# Side-chain choices in a minibinder for a Streptomyces STAS domain protein

The target is a STAS domain-containing protein from an unclassified Streptomyces.

Target sequence: MTLPPLNIYRHDRGTRALITLAGDIGPATAPLVRDALERCLHDGIVTIDVDLTALGHCDGTGTDVFVDASQHATAAHASLRLHHPSPQTARLLAHTGSAPLLLGPPSAPVPPSLLHDLHTAAPPPSPQ

Starting minibinder sequence: SESLRKRFAFLENNKKVLGKLYPILKEVFSKGGRVSQEKKQELLDEIEKRVPKLSKSIIRNIYAPLRAAFWDQSDDPIVQKIAKRLVEGANN

Here is the predicted structure of the unmutated complex.
């Protein structure tokens, strides 16, 4: 039987959630990501951080999910931020027009990725 | 929770290729990352031995749940080294 091409891990701290992705996003797995992000909002999460460090391939169906989820988070008075996209994924996101909202200001330096993979660049996690 | 079940399911489905990493990761996940510095060093040592022999898919599935388990420990030098080795393995 096929191994799942994507695993999604969620860890909550109060009204904050860290989502980590392992594998690839394409047409078969994009709905799983959409569902996980929508469930965060339904659960009352107001700060969603997605760590893309372990994400391999991502296509337009994946970036559409992130764009849609960003719009839904904004409507719910929540934030959605993506961290450590690969250069390929960042390039796809740049074509969506949602990159400033999803990734933050373009001028912000990204911390050295290898030494900072286990903590978010912005916003930092904190208990409320 | 479902996320915790996924972490343990990953471990069980890959027990053979994980070798000595399996019991170490199982302990770290069961304790939510609240393990001793000695256990963190044991994890780092075994990661350095096995990651060159593991597929990128497996390495990514080690990194992702560990990132969550160590969420509030990003300033720990051992945790930083663990992350560095896993990212190098997942991307190289």
């Amino acid at each position: 039987m096929t191994l799942p091409p994507l695993n999604i891990y969620r860890h909550d701290r109060g009204t904050r959630a860290l989502i980590t992705l392992a594998g690839d996003i394409g047409p078969a797995t994009a709905p799983l990501v959409r569902d996980a992000l929508e469930r965060c909002l339904h659960d009352g999460i107001v700060t969603i951080d997605v760590d893309l460090t372990a994400l391999g391939h991502c296509d337009g169906t994946g970036t559409d999910v992130f764009v849609d989820a960003s719009q839904h988070a904004t409507a719910a008075h929540a934030s959605l931020r993506l961290h450590h996209p690969s250069p390929q994924t960042a390039r796809l996101l740049a074509h969506t027009g949602s990159a400033p909202l999803l990734l933050g200001p373009p001028s912000a330096p990204v911390p050295p990725s290898l030494l900072h993979d286990l903590h978010t660049a912005a916003p930092p996690p904190s208990p409320q | 929770s479902e996320s915790l079940r996924k972490r343990f399911a990953f471990l069980e489905n890959n027990k053979k290729v994980l070798g000595k990493l399996y019991p170490i990761l199982k302990e770290v996940f069961s304790k939510g990352g609240r393990v001793s510095q000695e256990k963190k060093q044991e994890l780092l040592d075994e990661i350095e031995k096995r990651v060159p022999k593991l597929s990128k898919s497996i390495i990514r599935n080690i990194y992702a749940p560990l990132r969550a388990a160590f969420w509030d420990q990003s300033d720990d030098p051992i945790v930083q080294k663990i992350a560095k080795r896993l990212v190098e393995g997942a991307n190289n």

Every structure and every effect on binding described here is a computed estimate, presumably reasonable but not measured.

## Helix 4 and the loop that follows it

With A64→I, in helix 4 of the binder, predicted binding is worse than that of the starting design. The alanine lies against target Y9 while its backbone hydrogen-bonds to target T20. With isoleucine, the binder cannot be placed reliably. A backbone this close to the target probably leaves little room for a branched side chain. The starting sequence remains the working design.

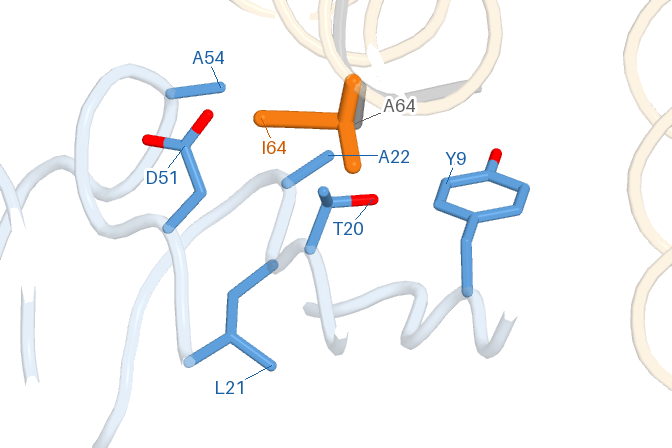
A64→I laid onto the earlier pose, with the old side chain gray, the new one orange, and target residues including Y9, T20 and A22 blue. Only one of the repeated predictions is pictured each time, with dashes for its possible hydrogen bonds; some don't hold up in repeat predictions, and the text doesn't count them.

Once N61→Y is made in the same helix, the binder is predicted to hold the target far more loosely. N61 hydrogen-bonds to target N7 and Y9, whereas the tyrosine design has no dependable binding mode. A large ring likely cannot fit where the compact amide meets its partners, so N61 stays.

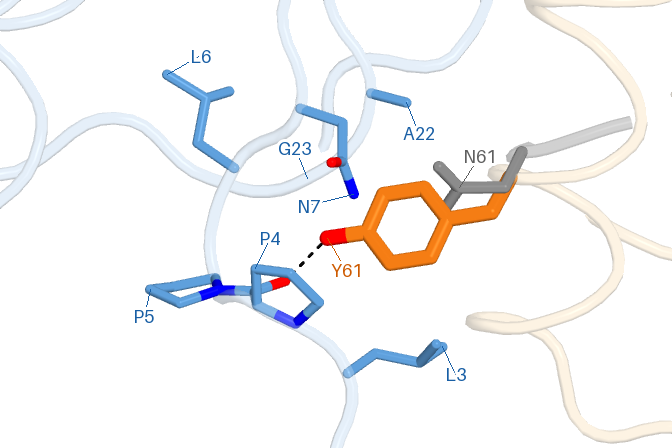
N61→Y near target L3, N7 and A22.

The binder bearing W71→Q is expected to stick far less well than the working design. From the loop after helix 4, W71 rests against target H11, R13 and L18. Glutamine yields no convincing complex, which suggests that this patch needs the broad, flat surface of the indole ring. The tryptophan is kept.

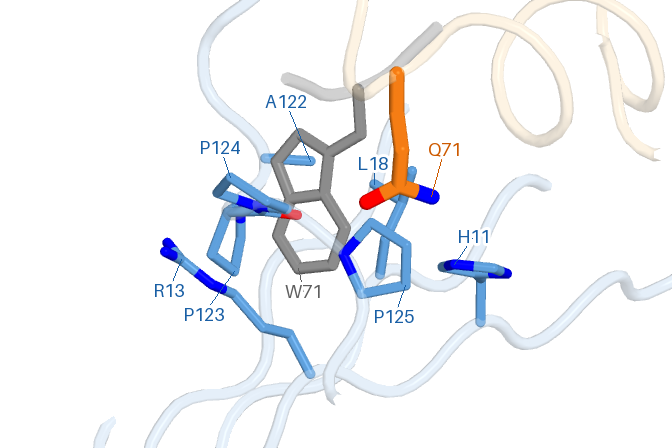
W71→Q with target H11, R13 and L18.

The R67→N design looks like a weaker binder in the prediction. In helix 4, R67 lays its long stem along target L18 and T20 and forms a salt bridge with target D51. Asparagine still hydrogen-bonds to T20 and D51, but these neutral bonds apparently do not make up for the lost charge and packing. The mutation is set aside.

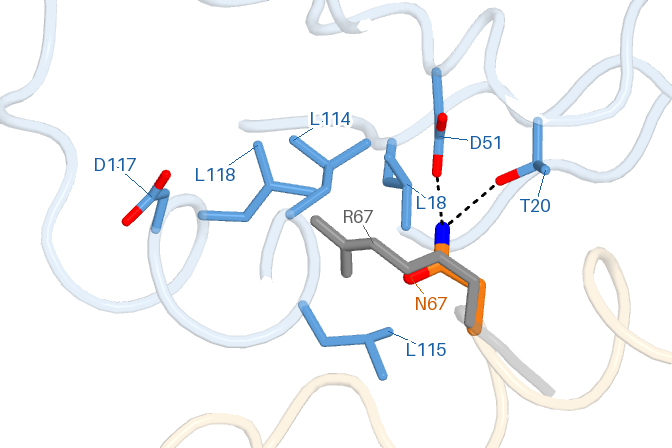
R67→N beside target L18, T20 and D51.

Computed binding after A64→M is far worse than that of the working design. Alanine's close fit against target Y9 and T20 gives way to an uncertain placement of the binder. Methionine is unbranched and more flexible than isoleucine, so size seems a likelier obstacle than branching alone. A64 stays.

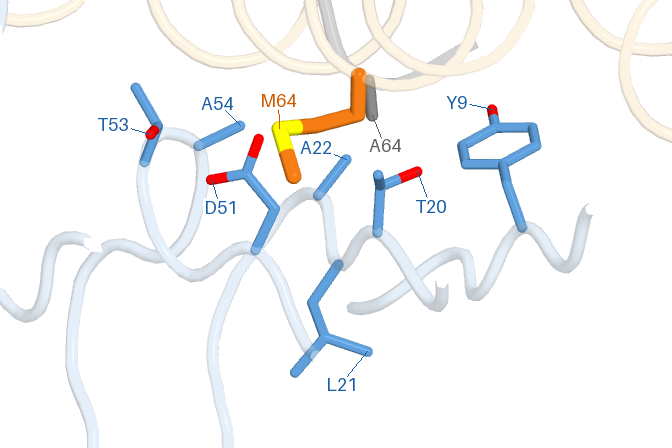
A64→M overlaid on the earlier pose, among target Y9, T20, A22 and D51.

## Helix 5 and the polar side chains of helix 4

With A83→W in helix 5, the modelled binder grips the target much more loosely. A83 only grazes target L114, and the tryptophan design finds no reliable docking position. A light contact need not mean there is space to fill: the ring may crowd the target or the binder's own helices. Alanine is retained.

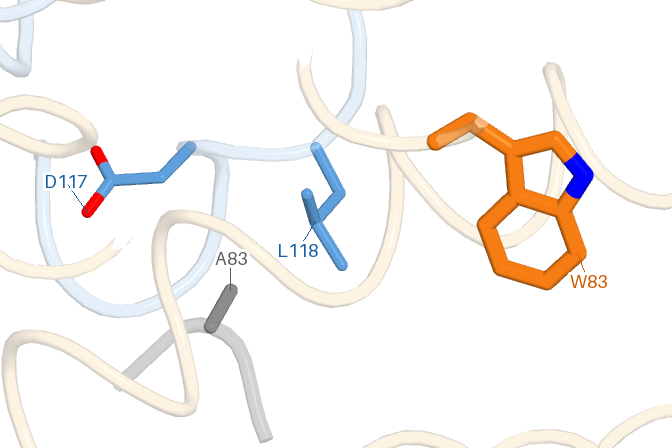
A83→W overlaid on the earlier pose, near target D117 and L118.

A binder carrying N91→Y, at the end of helix 5, is predicted to stick less well than the working design. Asparagine just brushes target T53, while tyrosine leans on it and hydrogen-bonds to its backbone. However, the binder shifts, and its S3 loses packing against target R10. The local gain seems to cost a better fit elsewhere, so N91 stays.

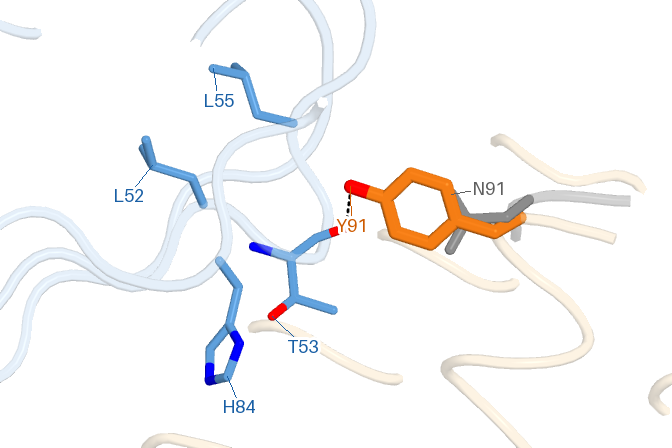
N91→Y with target L52, T53, L55 and H84.

The N61→T design comes out of the prediction as a far poorer binder. The hydrogen bonds from N61 to target N7 and Y9 give way to no credible complex. Threonine is polar too, but it is shorter and branches next to the backbone. Together with the tyrosine result, this suggests that asparagine's reach and shape matter, and it is kept.

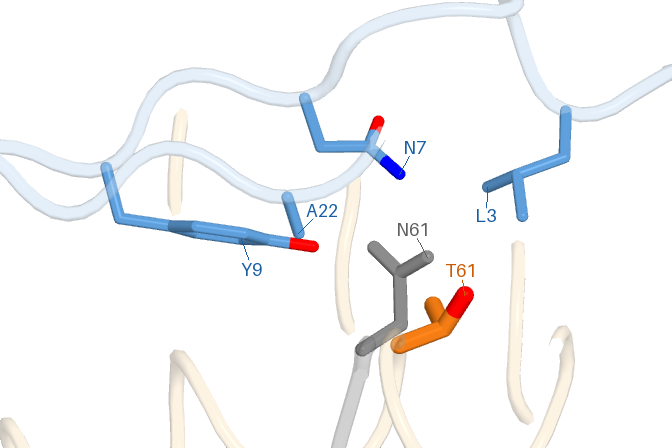
N61→T near target L3, N7, Y9 and A22.

After R67→Q, expected binding falls far below that of the working design. Glutamine has no charge to pair with target D51 and a shorter stem to offer target L18 and T20, and the binder has no settled position. The contacts do not explain why it fares worse than asparagine. R67 remains.

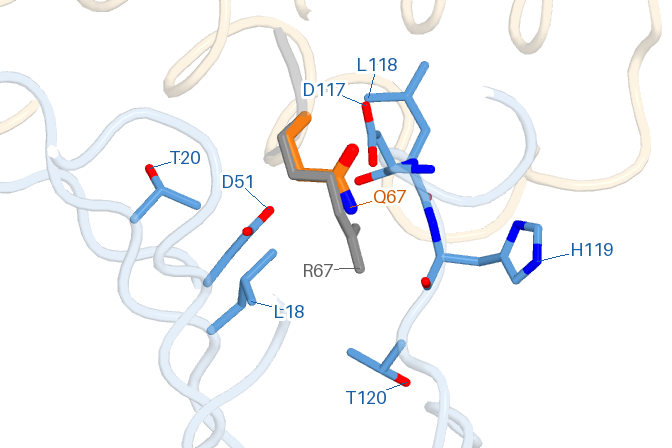
R67→Q overlaid on the earlier pose, beside target L18, T20 and D51.

## Around target Y9

Once A68→I is introduced in helix 4, the binder is predicted to bind more tightly. Alanine reaches only target H11, whereas isoleucine spreads across target Y9, R10, H11, L18 and T20. Covering more of these strands with a hydrophobic side chain plausibly helps in this sequence, although packing is lost between binder S3 and target R10 and between binder Y63 and target A54. This becomes the working design.

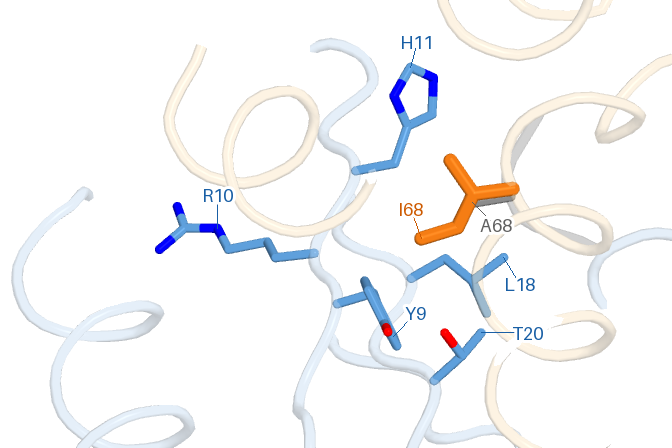
A68→I with target Y9, R10, H11, L18 and T20.

The binder that adds R7→M, in helix 1, is expected to stick far better than the working design. Both side chains lie against target Y9. Binder S3 now meets that tyrosine too, while binder N61 loses its hydrogen bond to it. These small changes do not account for so large a gain, though methionine may suit the aromatic ring by covering it without burying a charge. M7 is carried forward with I68.

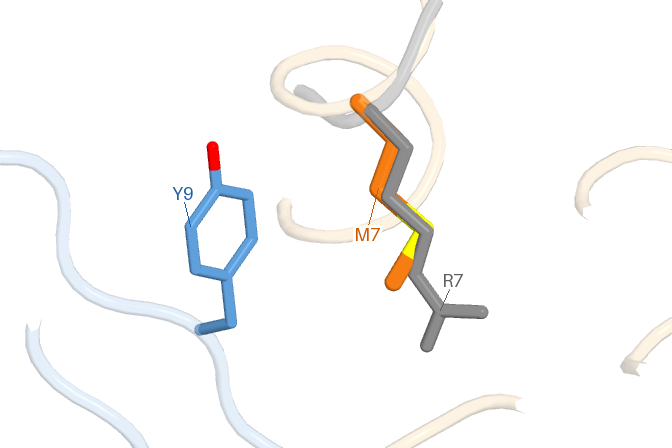
R7→M beside target Y9.

In the model, A64→N looks like a much worse binder than the new working design. Where alanine nestles against target Y9 with its backbone bonded to target T20, asparagine leaves the complex undefined. It probably both crowds the site and brings a polar group into a sheltered spot. The mutation is dropped.

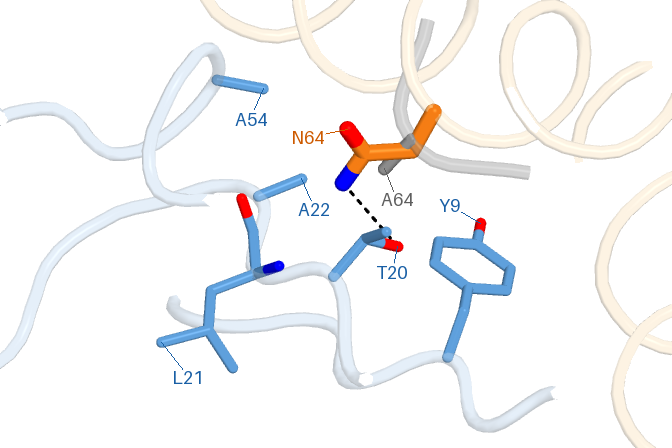
A64→N among target Y9, T20, L21, A22 and A54.

## The target's strands and C-terminal segment

Predicted binding after Q80→V, in helix 5, is on par with that of the working design. Glutamine touches target H116, and valine touches target L118 instead. Binder I68 also shifts at the edge of its patch, away from target R10 and toward L18. These exchanges appear to balance, and the working design keeps Q80.

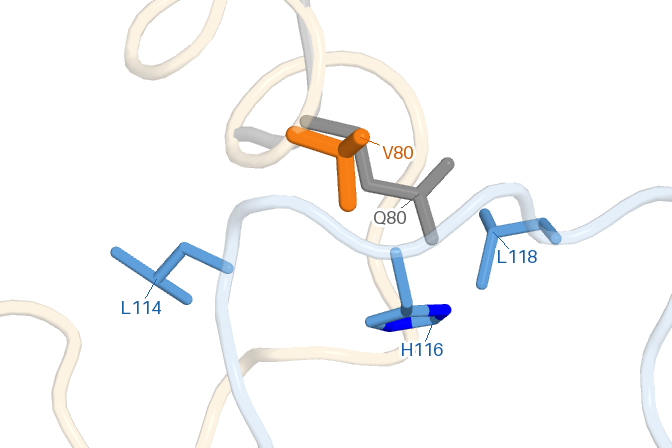
Q80→V with target L114, H116 and L118.

With A64→Y in place, the binder is computed to bind far more loosely. An aromatic ring might seem a good partner for target Y9, but no trustworthy arrangement emerges. Most likely, tyrosine's bulk prevents the close approach that lets the backbone at position 64 hydrogen-bond to target T20. Alanine stays.

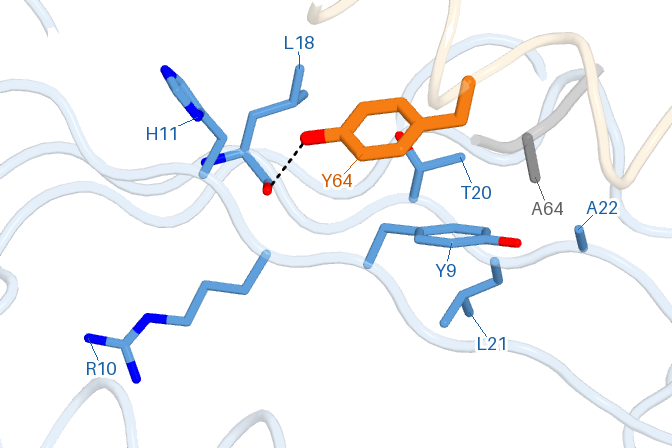
A64→Y with target Y9, H11, L18, T20 and A22.

The binder bearing the reversion I68→A is predicted to stick about as well as the working design. Position 68 gives up target Y9, R10 and T20 and keeps only H11. Meanwhile, binder N61 regains its hydrogen bond to target Y9, and binder V87 settles against target T53. These contacts may compensate, and isoleucine's advantage seems to depend on the surrounding sequence, fading once M7 is present. With nothing gained by reverting, I68 stays.

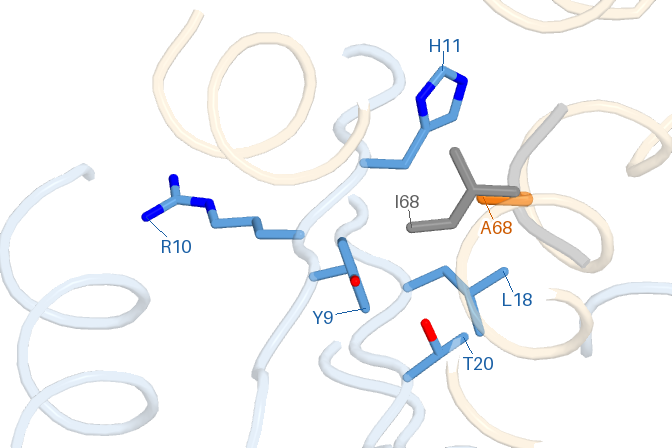
I68→A with target Y9, R10, H11, L18 and T20.

The R67→A design appears far weaker in the prediction. In the working design, R67 pairs with target D51, lies along target L18, T20 and L114, and hydrogen-bonds to the backbone of target P112. Alanine keeps only the L114 contact. The binder also moves, losing the hydrogen bonds from its K6 to the target I8 backbone and from its A64 backbone to target T20, along with the contact between its I68 and target R10. Arginine thus seems to help align the wider interface, and it is retained.

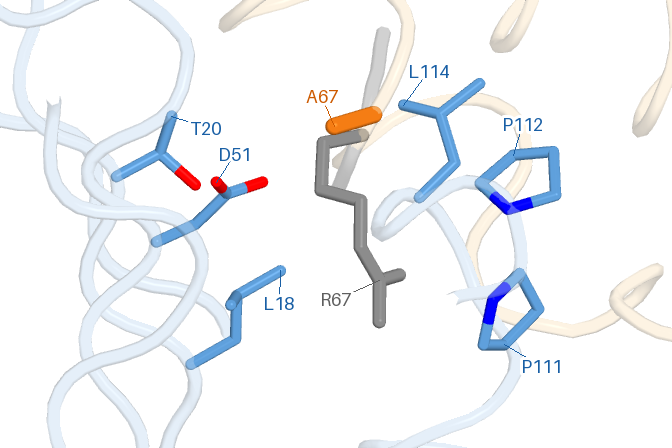
R67→A near target L18, T20, D51, P112 and L114.

## The edges and centre of the interface

Modelled binding after K84→Y, in helix 5, is better than that of the working design. Lysine only skims target L115, and tyrosine makes no lasting contact with the target. The new contacts arise in helix 4, where binder A64 meets target A22 and binder I68 firms up its intermittent contact with target L18. The benefit may be indirect, perhaps through how the binder's helices sit together. Y84 joins the working design.

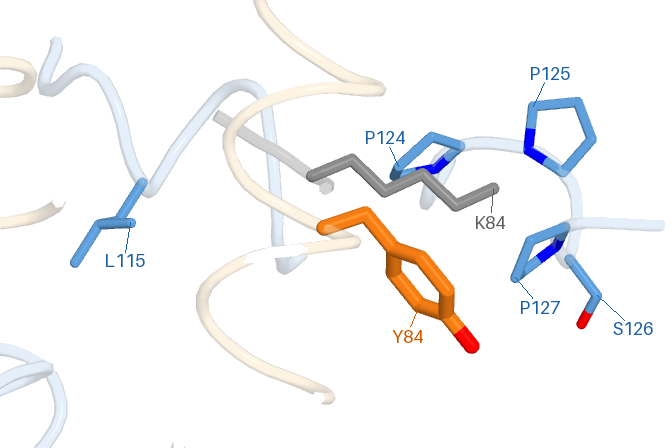
K84→Y with target L115 and P124 through P127.

Once F10→K is made in helix 1, the binder is expected to hold on much more loosely. F10 rests against target L3, near the target's N terminus, and the lysine design cannot be docked with any certainty. A charged, flexible side chain is probably a poor substitute in this hydrophobic contact, and it may also unsettle the binder's own packing. F10 is kept.

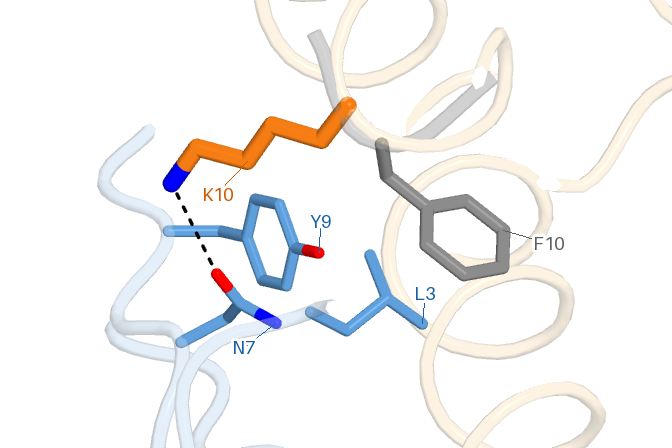
F10→K near target L3, N7 and Y9.

The binder bearing A64→I, now alongside M7, I68 and Y84, is predicted to stick far worse than the working design. Alanine here fits against target Y9 and A22 and keeps its backbone hydrogen bond to target T20. Isoleucine again leaves the binder without a reliable placement, so the mutations elsewhere do not seem to have made room for it. A64 remains.

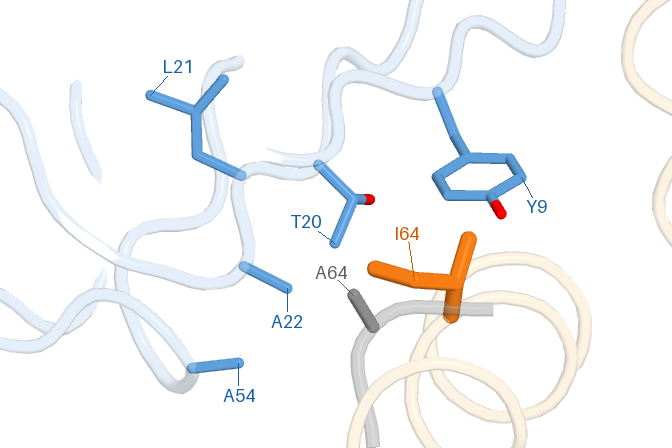
A64→I among target Y9, T20, L21, A22 and A54.

## The interface as a whole

The best design of the series carries R7→M, A68→I and K84→Y, and its predicted binding is far better than that of the starting design.

Final sequence: SESLRKMFAFLENNKKVLGKLYPILKEVFSKGGRVSQEKKQELLDEIEKRVPKLSKSIIRNIYAPLRIAFWDQSDDPIVQKIAYRLVEGANN

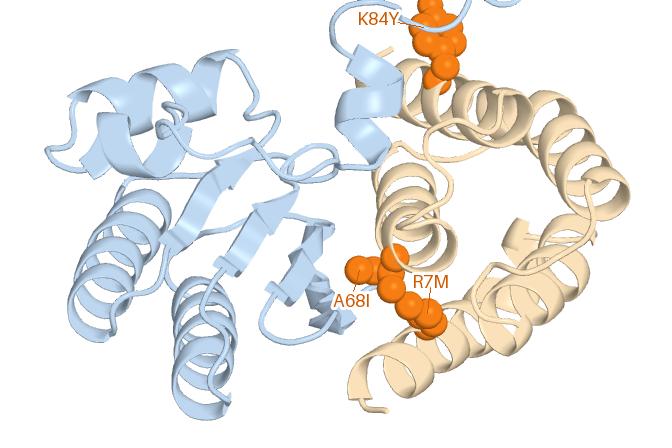
The whole final complex, with the target pale blue, the binder pale orange, and the side chains that differ from the start as orange spheres.

The predictions favor a binder that lays helix 4 closely across the target's strands. Binder position 64 calls for a small residue, as alanine outperforms every larger replacement tried. Position 61 is best as asparagine, which hydrogen-bonds to target N7. Position 67 is best as arginine, which combines a salt bridge to target D51 with packing along target L18 and T20. In the following loop, tryptophan at 71 supplies a broad ring for target H11 and R13.

Around this centre, the models prefer hydrophobic side chains on helix 1: methionine at 7 against target Y9, and phenylalanine at 10 against target L3. Isoleucine at binder position 68 covers more of the strands, although alanine does about as well once M7 is present. In helix 5, tyrosine at 84 is favored without a steady target contact, and position 80 accepts glutamine or valine.

The predictions argue against adding bulk at binder positions 64 or 83, replacing N61 or W71, shortening and neutralizing R67, or putting lysine at 10. They also disfavor a new edge contact that moves the whole binder, as tyrosine at 91 does.